The starting design is a nanobody that sits against the strands of an ACT domain-containing protein from an unclassified Spirochaetota bacterium.

Target: MIKQVSVFMENRVGRLYHIAKTLGEKKINIRALSLADTSDFGILRLIVDEPDKAIEILKAEKYTVSPTNVLAIEVEDHPGGLSEILGTFDKNAINIEYMYALPKRTGGKAVMIFRFDDAEIEKKLSMAGVKPLKDEDIKTI

Starting nanobody: DVQLQASGGGSVQAGGSLRLSCVASQNLSSFNALGWYRQVPGSQRERVALIYKGKPTYAGSVEGRFTISRDNAKNSIYLQMNNLKPEDSAVYYCRALDFNDYWGQGTQVTVSS

In silico complex, binder last:
């Protein structure tokens, strides 16, 4: 599993900018992001190069922040590639809580970030022949 | 899984008061925000009151009349509604947010003129 940085924030002008600026000033590289918007709040989901440092920096700035375990999975980078992996999840009764792309990949495959709500997800993925990337693999792509 | 159980709705004449309660299945301190919302049929749910970082805020239409509060020992969120008006009639929902979003089942408030 890899560590996502999750930031709980009010829907206010300038919140995303301040987070990005704060991390950039501390030389934290944002590799991927997703914003889940609710009626009054947003949840900013970040894949960063130094997640523990990012959490401490954002806590020091009084942001409500927590680590979240997610999985990075390679997807074939051709038409139908996403449907192939989603079909595997459906066939194995694996429910996806959310997903988003991790840009800046090398080779012929794309990388997707997945959050699952299943405590046995790693076992189910193994039985389905799906091998998530390790943390060191994420750092090199 | 988090469950929220709302209660305390009912019928009241304009100018009256009601107190809504919402019991959570886990400690309230584990949530980032707690609130009350309401919905009239055919409309979107609208925010009524919210506690975030210990600070209550209110919709302008209810400010000065409604008070949100919490009792951590009872895992309960309250909405004290005073000087009720017919336009306050709605289903009231409690809400709790951590990095997930949880809603109560709703409780009907009906204010007659």
């Amino acid at each position: 599993m890899i560590k996502q940085v999750s930031v709980f924030m009010e829907n206010r002008v300038g919140r995303l900018y301040h987070i990005a600026k704060t991390l950039g000033e501390k030389k934290i590289n944002i590799r991927a992001l997703s914003l889940a918007d609710t009626s009054d709040f947003g949840i900013l989901r970040l894949i960063v190069d130094e997640p523990d440092k990012a959490i401490e920096i954002l806590k020091a700035e009084k942001y409500t922040v927590s680590p979240t375990n997610v999985l990075a999975i390679e997807v074939e980078d051709h038409p139908g590639g996403l449907s192939e992996i989603l079909g595997t999840f459906d066939k194995n009764a694996i429910n996806i809580e959310y997903m988003y792309a991790l840009p800046k990949r090398t080779g012929g495959k794309a990388v997707m970030i997945f959050r699952f709500d299943d405590a046995e997800i790693e076992k189910k993925l193994s039985m389905a022949g799906v091998k998530p990337l390790k943390d060191e693999d994420i750092k090199t792509i | 899984d988090v469950q929220l159980q709302a209660s305390g709705g009912g019928s009241v004449q304009a100018g009256g008061s009601l107190r809504l309660s919402c019991v959570a299945s886990q400690n309230l301190s584990s949530f980032n925000a707690l609130g009350w919302y309401r919905q009239v049929p055919g409309s979107q749910r609208e925010r009524v009151a919210l506690i975030y970082k210990g600070k209550p805020t209110y919709a302008g239409s209810v400010e000065g009349r409604f008070t949100i509060s919490r009792d951590n020992a009872k895992n309960s969120i309250y909405l004290q509604m005073n000087n009720l008006k017919p336009e306050d009639s709605a289903v009231y929902y409690c809400r709790a947010l951590d990095f997930n979003d949880y809603w109560g089942q709703g409780t009907q408030v009906t204010v007659s003129s």

Numbering runs sequentially along each chain, with no antibody scheme. All three binder CDRs gather around the target's F8, while binder A33, L50 and Y52 lie against target F41. Binder Y37, R47 and R95 make polar contacts with target D40, and binder F99 reaches across target S6, V7, F8, I43, V65 and S66. All structures and outcomes here are model predictions, and experiments might show otherwise.

## Candidate 1

The edits are K53→E + D98→V + N100→Y. In CDR2, K53 hydrogen-bonds to the backbone of target K62, while in CDR3, D98 grazes target F8 and I43 and N100 grazes E97. The candidate scores below the starting design and has no reliable pose. Glutamate cannot donate lysine's hydrogen bond, which may contribute, but the edits cannot be separated.

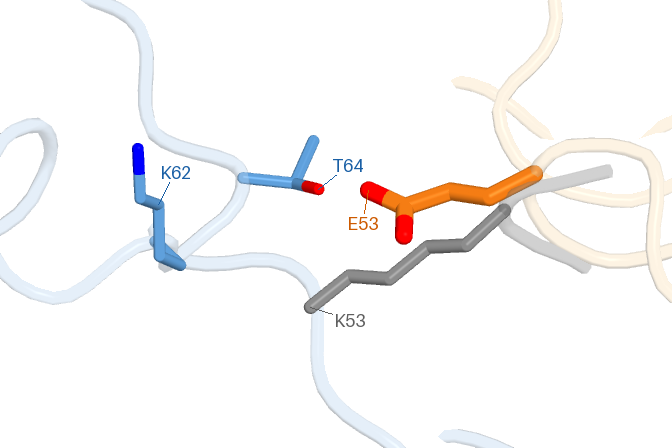
K53→E is overlaid on the earlier pose near target K62 and T64, with the old side chain gray, the new one orange and target residues blue. In every panel, a dashed line is a polar contact in that particular model; the description keeps to bonds found in a majority of the models.

## Candidate 2

N32→F changes a CDR1 residue resting on target F8. The modelled interaction gets stronger, and this becomes the incumbent. F32 keeps F8 and also reaches target T64, though binder F99 loses V65. An aromatic ring probably covers this surface better than a small polar amide.

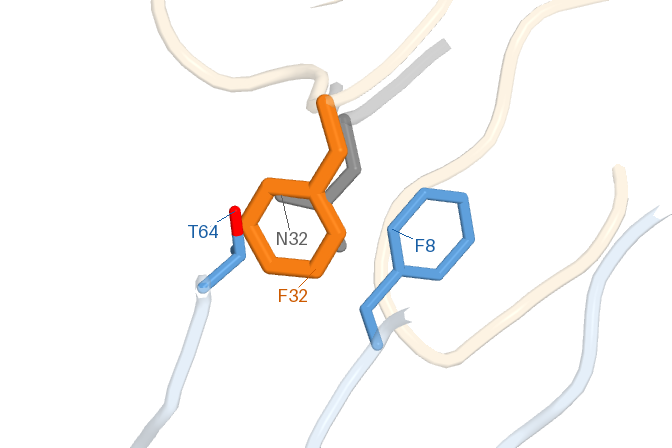
N32→F is shown with target F8 and T64.

## Candidate 3

F32→I + L50→I + K53→V alters the binder's contacts with target F8 and T64, F41, and the K62 backbone, respectively. Predicted affinity is far lower, and no placement is trustworthy. Losing both the ring and a hydrogen-bond donor could be responsible.

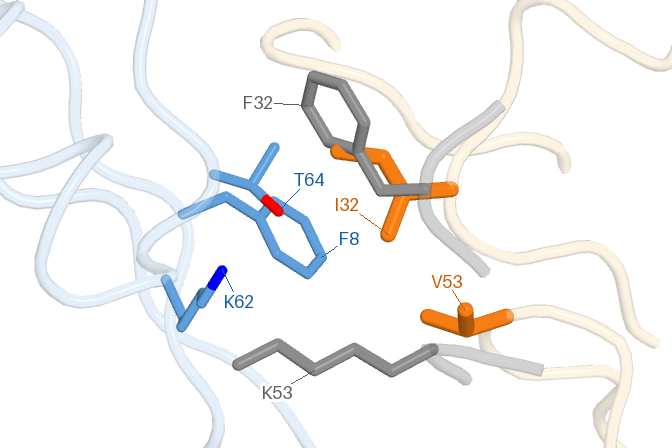
F32→I and K53→V are shown with target F8, K62 and T64.

## Candidate 4

Y52→L replaces the CDR2 tyrosine lying against target F8, E10 and F41. The edit is predicted to destabilize the complex, and the pose becomes uncertain. With these neighbours, the smaller leucine may leave some of that surface uncovered.

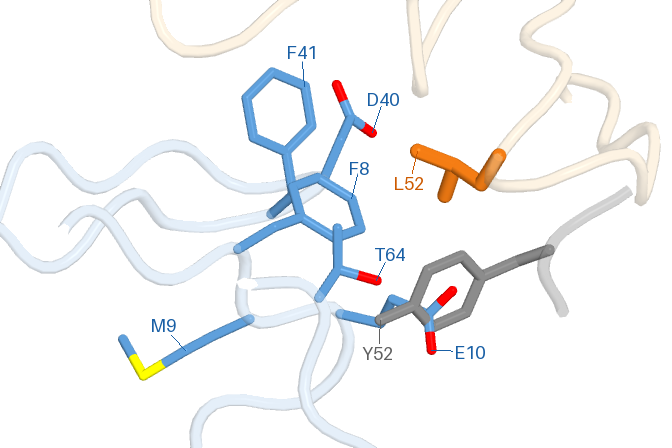
Y52→L is shown with target F8, E10 and F41.

## Candidate 5

In Y52→N + K53→Y + R95→Y, the outgoing residues supply packing on target F8, E10 and F41, the bond to K62's backbone, and a salt bridge to D40. The modelled interaction gets much weaker. With no dependable pose and so much changed, the cause remains open.

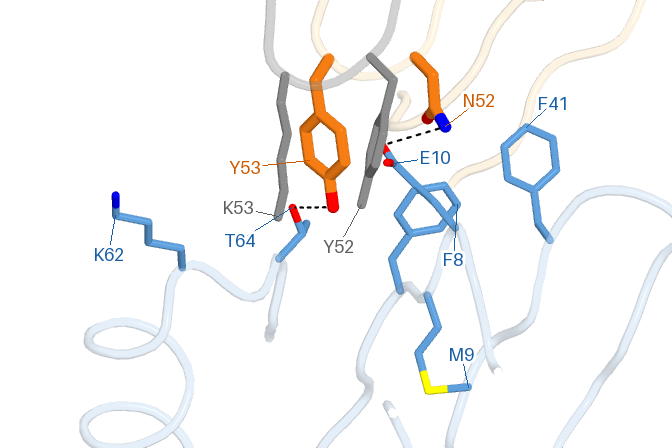
Y52→N and K53→Y are shown with target F8, E10, F41, K62 and T64.

## Candidate 6

F32→V swaps the ring touching target F8 and T64 for a short branched side chain. It scores below the incumbent. V32 touches the same residues, and binder F99 even regains V65, so contact partners alone do not explain the drop. The ring's broader face probably matters.

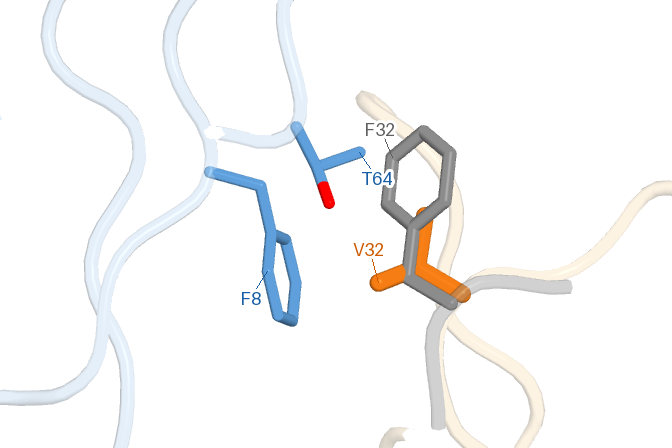
F32→V is shown with target F8 and T64.

## Candidate 7

Next comes L50→I + D98→N + D101→I. L50 rests on target F41, while the CDR3 aspartates only brush the target, D98 at F8 and D101 at T38. Predicted affinity is higher, and all three edits carry forward.

I50 adds target D40, I101 packs against T38 and I43, and N98 stays peripheral. Binder F99 trades I43 for T64 and V65, and binder D1 gains a backbone hydrogen bond with target D117, while the K53 bond and R95 salt bridge disappear. Extra nonpolar packing and less negative charge near an acidic surface may both help, though no edit is isolated.

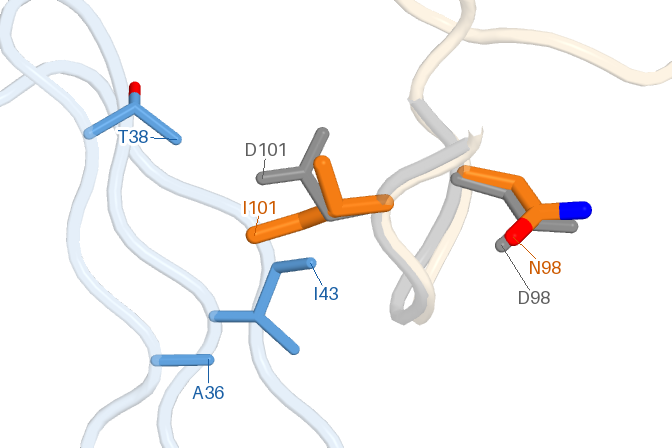
D101→I and D98→N are shown near target A36, T38 and I43, with the old binder overlaid on the new pose.

## Candidate 8

F32→V + A33→P + I101→D changes residues contacting target F8 and T64, F41, and T38 and I43, respectively. The set is predicted to destabilize the complex severely, leaving no credible pose. Valine has already cost something alone; proline may also distort CDR1, and aspartate returns charge to a packing position.

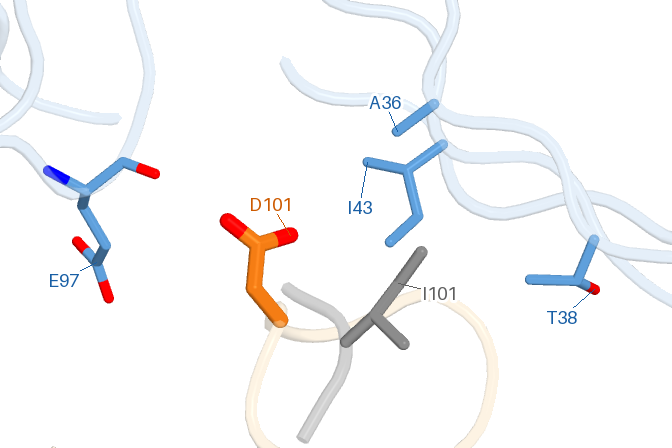
I101→D is overlaid on the earlier pose near target A36, T38, I43 and E97.

## Candidate 9

The edits are Y52→L + F99→M + N100→Q. Y52 covers target F8, E10 and F41, and F99 spans target S6 to F8 and T64 to S66. In the incumbent, N100 hydrogen-bonds to target R45 and E97 and leans on E97 and Y98. The candidate scores far below it, with its placement unresolved. Both packing and hydrogen-bond geometry may suffer.

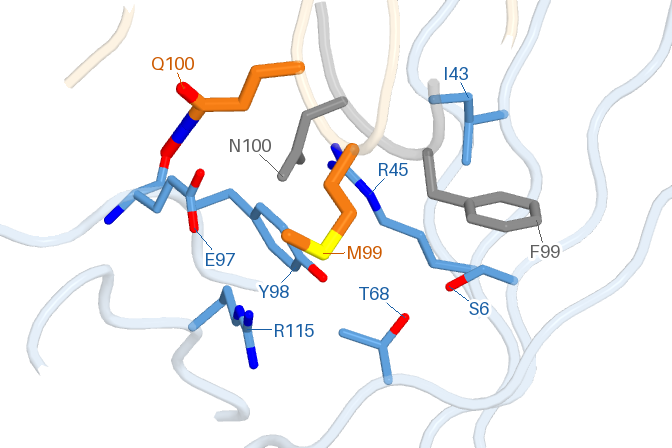
F99→M and N100→Q are shown with target S6, R45, E97 and Y98.

## Candidate 10

In A33→M + L97→F + N100→S, binder A33 starts on target F41, L97 on F8 and F41, and N100 bonded to R45 and E97. The modelled interaction gets weaker, and the pose shifts. M33 adds F8 and F97 adds I43, but S100 only skims E97 and R115. The salt bridge to target D40 passes from binder R47 to R95. The added bulk may displace the binder without compensating for N100's lost bonds.

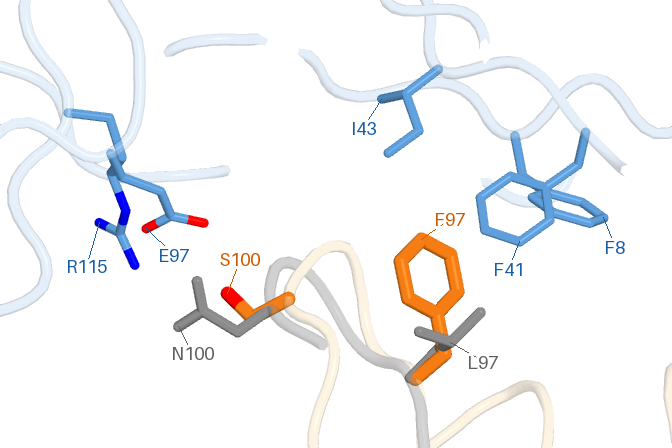
L97→F and N100→S are shown near target F8, F41, I43 and E97, with the old binder overlaid on the new pose.

## Candidate 11

I50→F + L97→F + I101→L changes residues lying on target D40 and F41, F8 and F41, and T38 and I43, respectively. Predicted affinity is lower. F50 keeps only F41, F97 adds I43, and L101 has no lasting contact. Binder A33 and Y52 both lose F41, although Y52 and K53 gain hydrogen bonds. The extra rings may crowd the area around F41.

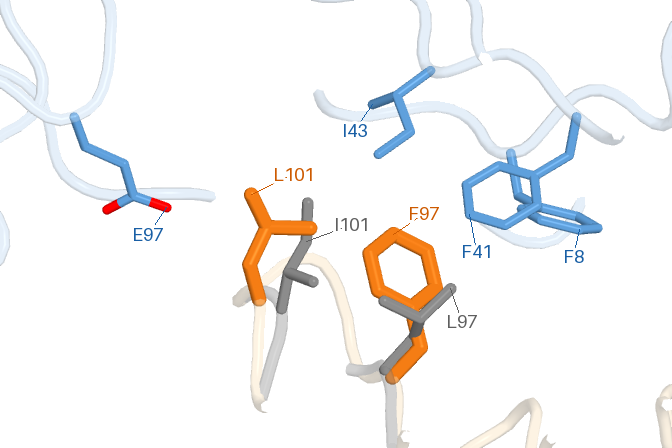
L97→F and I101→L are shown near target F8, F41 and I43, with the old binder overlaid on the new pose.

## Candidate 12

Y52→L + R95→M + L97→A replaces the tyrosine on target F8, E10 and F41, an arginine now hydrogen-bonded to T38, and the leucine on F8 and F41. The combination is predicted to stabilize the complex and becomes the incumbent.

L52 keeps F8 and E10, while M95, A97 and binder I101 all meet F41. Binder K53 now packs on F8 and hydrogen-bonds to T64; binder Y37 loses its bond to D40, and I101 leaves T38. Smaller side chains may let the binder repack around the target's rings. Since Y52→L alone scores below an earlier incumbent, its effect appears to depend on context.

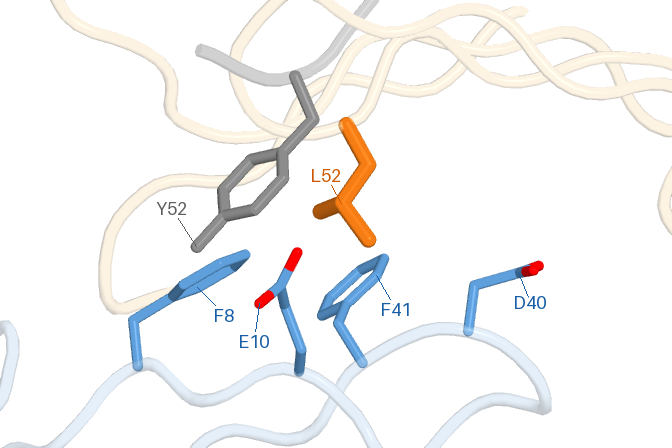
Y52→L is shown with target F8, E10, D40 and F41.

## Candidate 13

L52→G + F99→Y + N100→S alters the contact with target F8 and E10, the ring spanning S6 to F8 and T64 to S66, and the bonds to R45 and E97. The modelled interaction gets far weaker, with no settled pose. Glycine removes packing and serine shortens a polar contact, so the tyrosine cannot be judged separately.

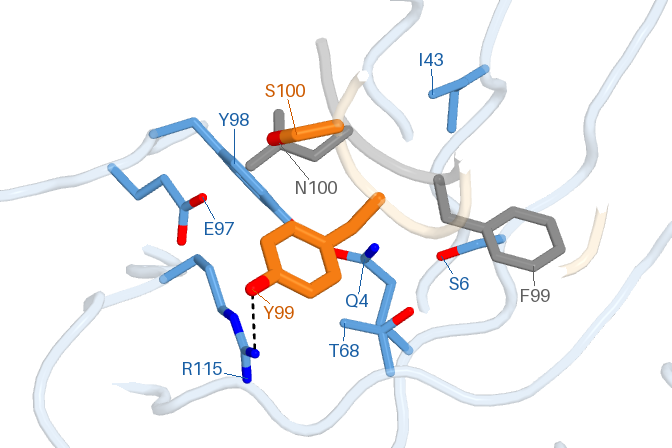
F99→Y and N100→S are shown with target S6, I43, E97 and Y98.

## Candidate 14

In I50→E + T57→M + N100→S, binder I50 packs on target D40 and F41, T57 grazes D40, and N100 bonds to R45 and E97. Predicted affinity is much lower, and the binder cannot be placed reliably. Glutamate beside D40 would invite repulsion, possibly compounded by losing the asparagine.

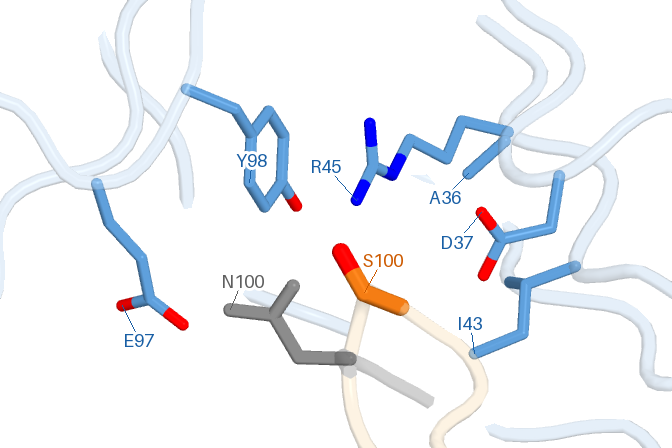
N100→S is shown with target R45, E97 and Y98.

## Candidate 15

F99→R changes only the ring lying across target S6 to F8 and T64 to S66. It scores far below the incumbent and yields no convincing pose. A flexible, charged side chain probably fits poorly on this uncharged patch.

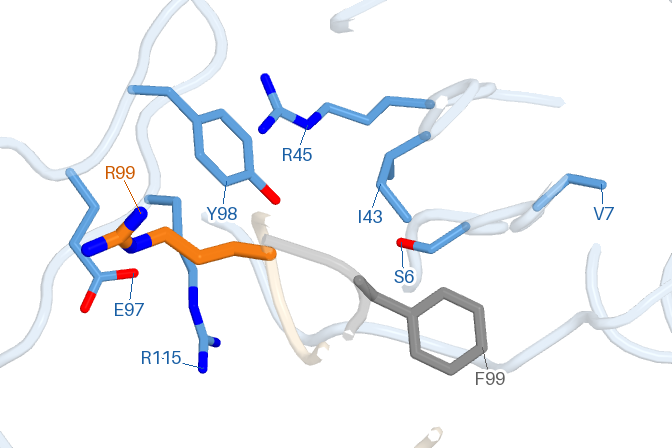
F99→R is shown with target S6, V7, R45 and R115.

## Candidate 16

F99→H puts a smaller, polar ring at the same site. It is predicted to destabilize the complex. H99 leaves the original patch, contacting target T68, Y98 and R115, with a hydrogen bond to Y98 and a backbone one with R45. Binder I101 gains A36 to T38, but I50 loses D40 and L52 loses E10. These new contacts apparently cannot replace phenylalanine's nonpolar packing.

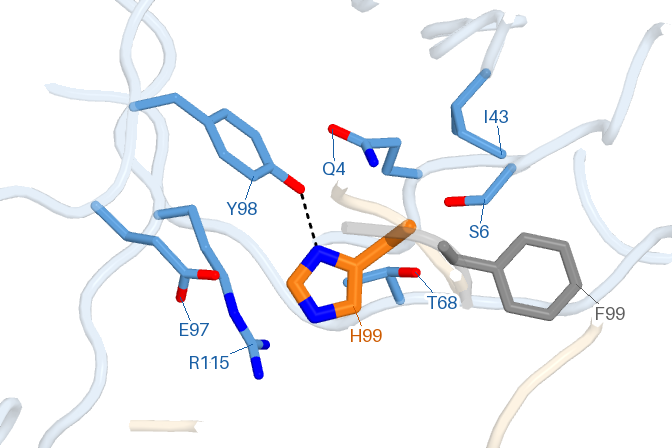
F99→H is shown with target S6, T68, Y98 and R115.

## The final design

Candidate 12 is the overall best, carrying N32→F + L50→I + Y52→L + R95→M + L97→A + D98→N + D101→I. It scores far above the start, with moderate confidence in its predicted interface.

Final nanobody: DVQLQASGGGSVQAGGSLRLSCVASQNLSSFFALGWYRQVPGSQRERVAIILKGKPTYAGSVEGRFTISRDNAKNSIYLQMNNLKPEDSAVYYCMAANFNIYWGQGTQVTVSS

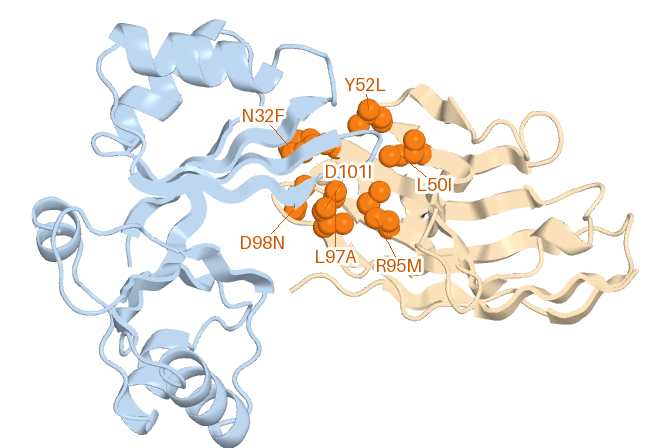
The final complex has the target in pale blue, the binder in pale orange and side chains that differ from the start as orange spheres.

The predictions favor nonpolar cover for target F8 and F41. Single edits support phenylalanine at binder 32, against F8 and T64, and at binder 99, across S6 to F8 and T64 to S66. Around F41 they favor binder A33, I50, M95, A97 and I101, with L52 on nearby F8, although that evidence comes from combinations. Polar contacts border this core: binder R47 to target D40, K53 to T64, and N100 to R45 and E97.

They disfavor shrinking binder 32, putting charged or polar side chains at 99, and, less certainly, adding rings around target F41, placing acid beside D40 or replacing binder N100. Binder D1 also ends up close to target D117, a like-charge pairing that remains untested.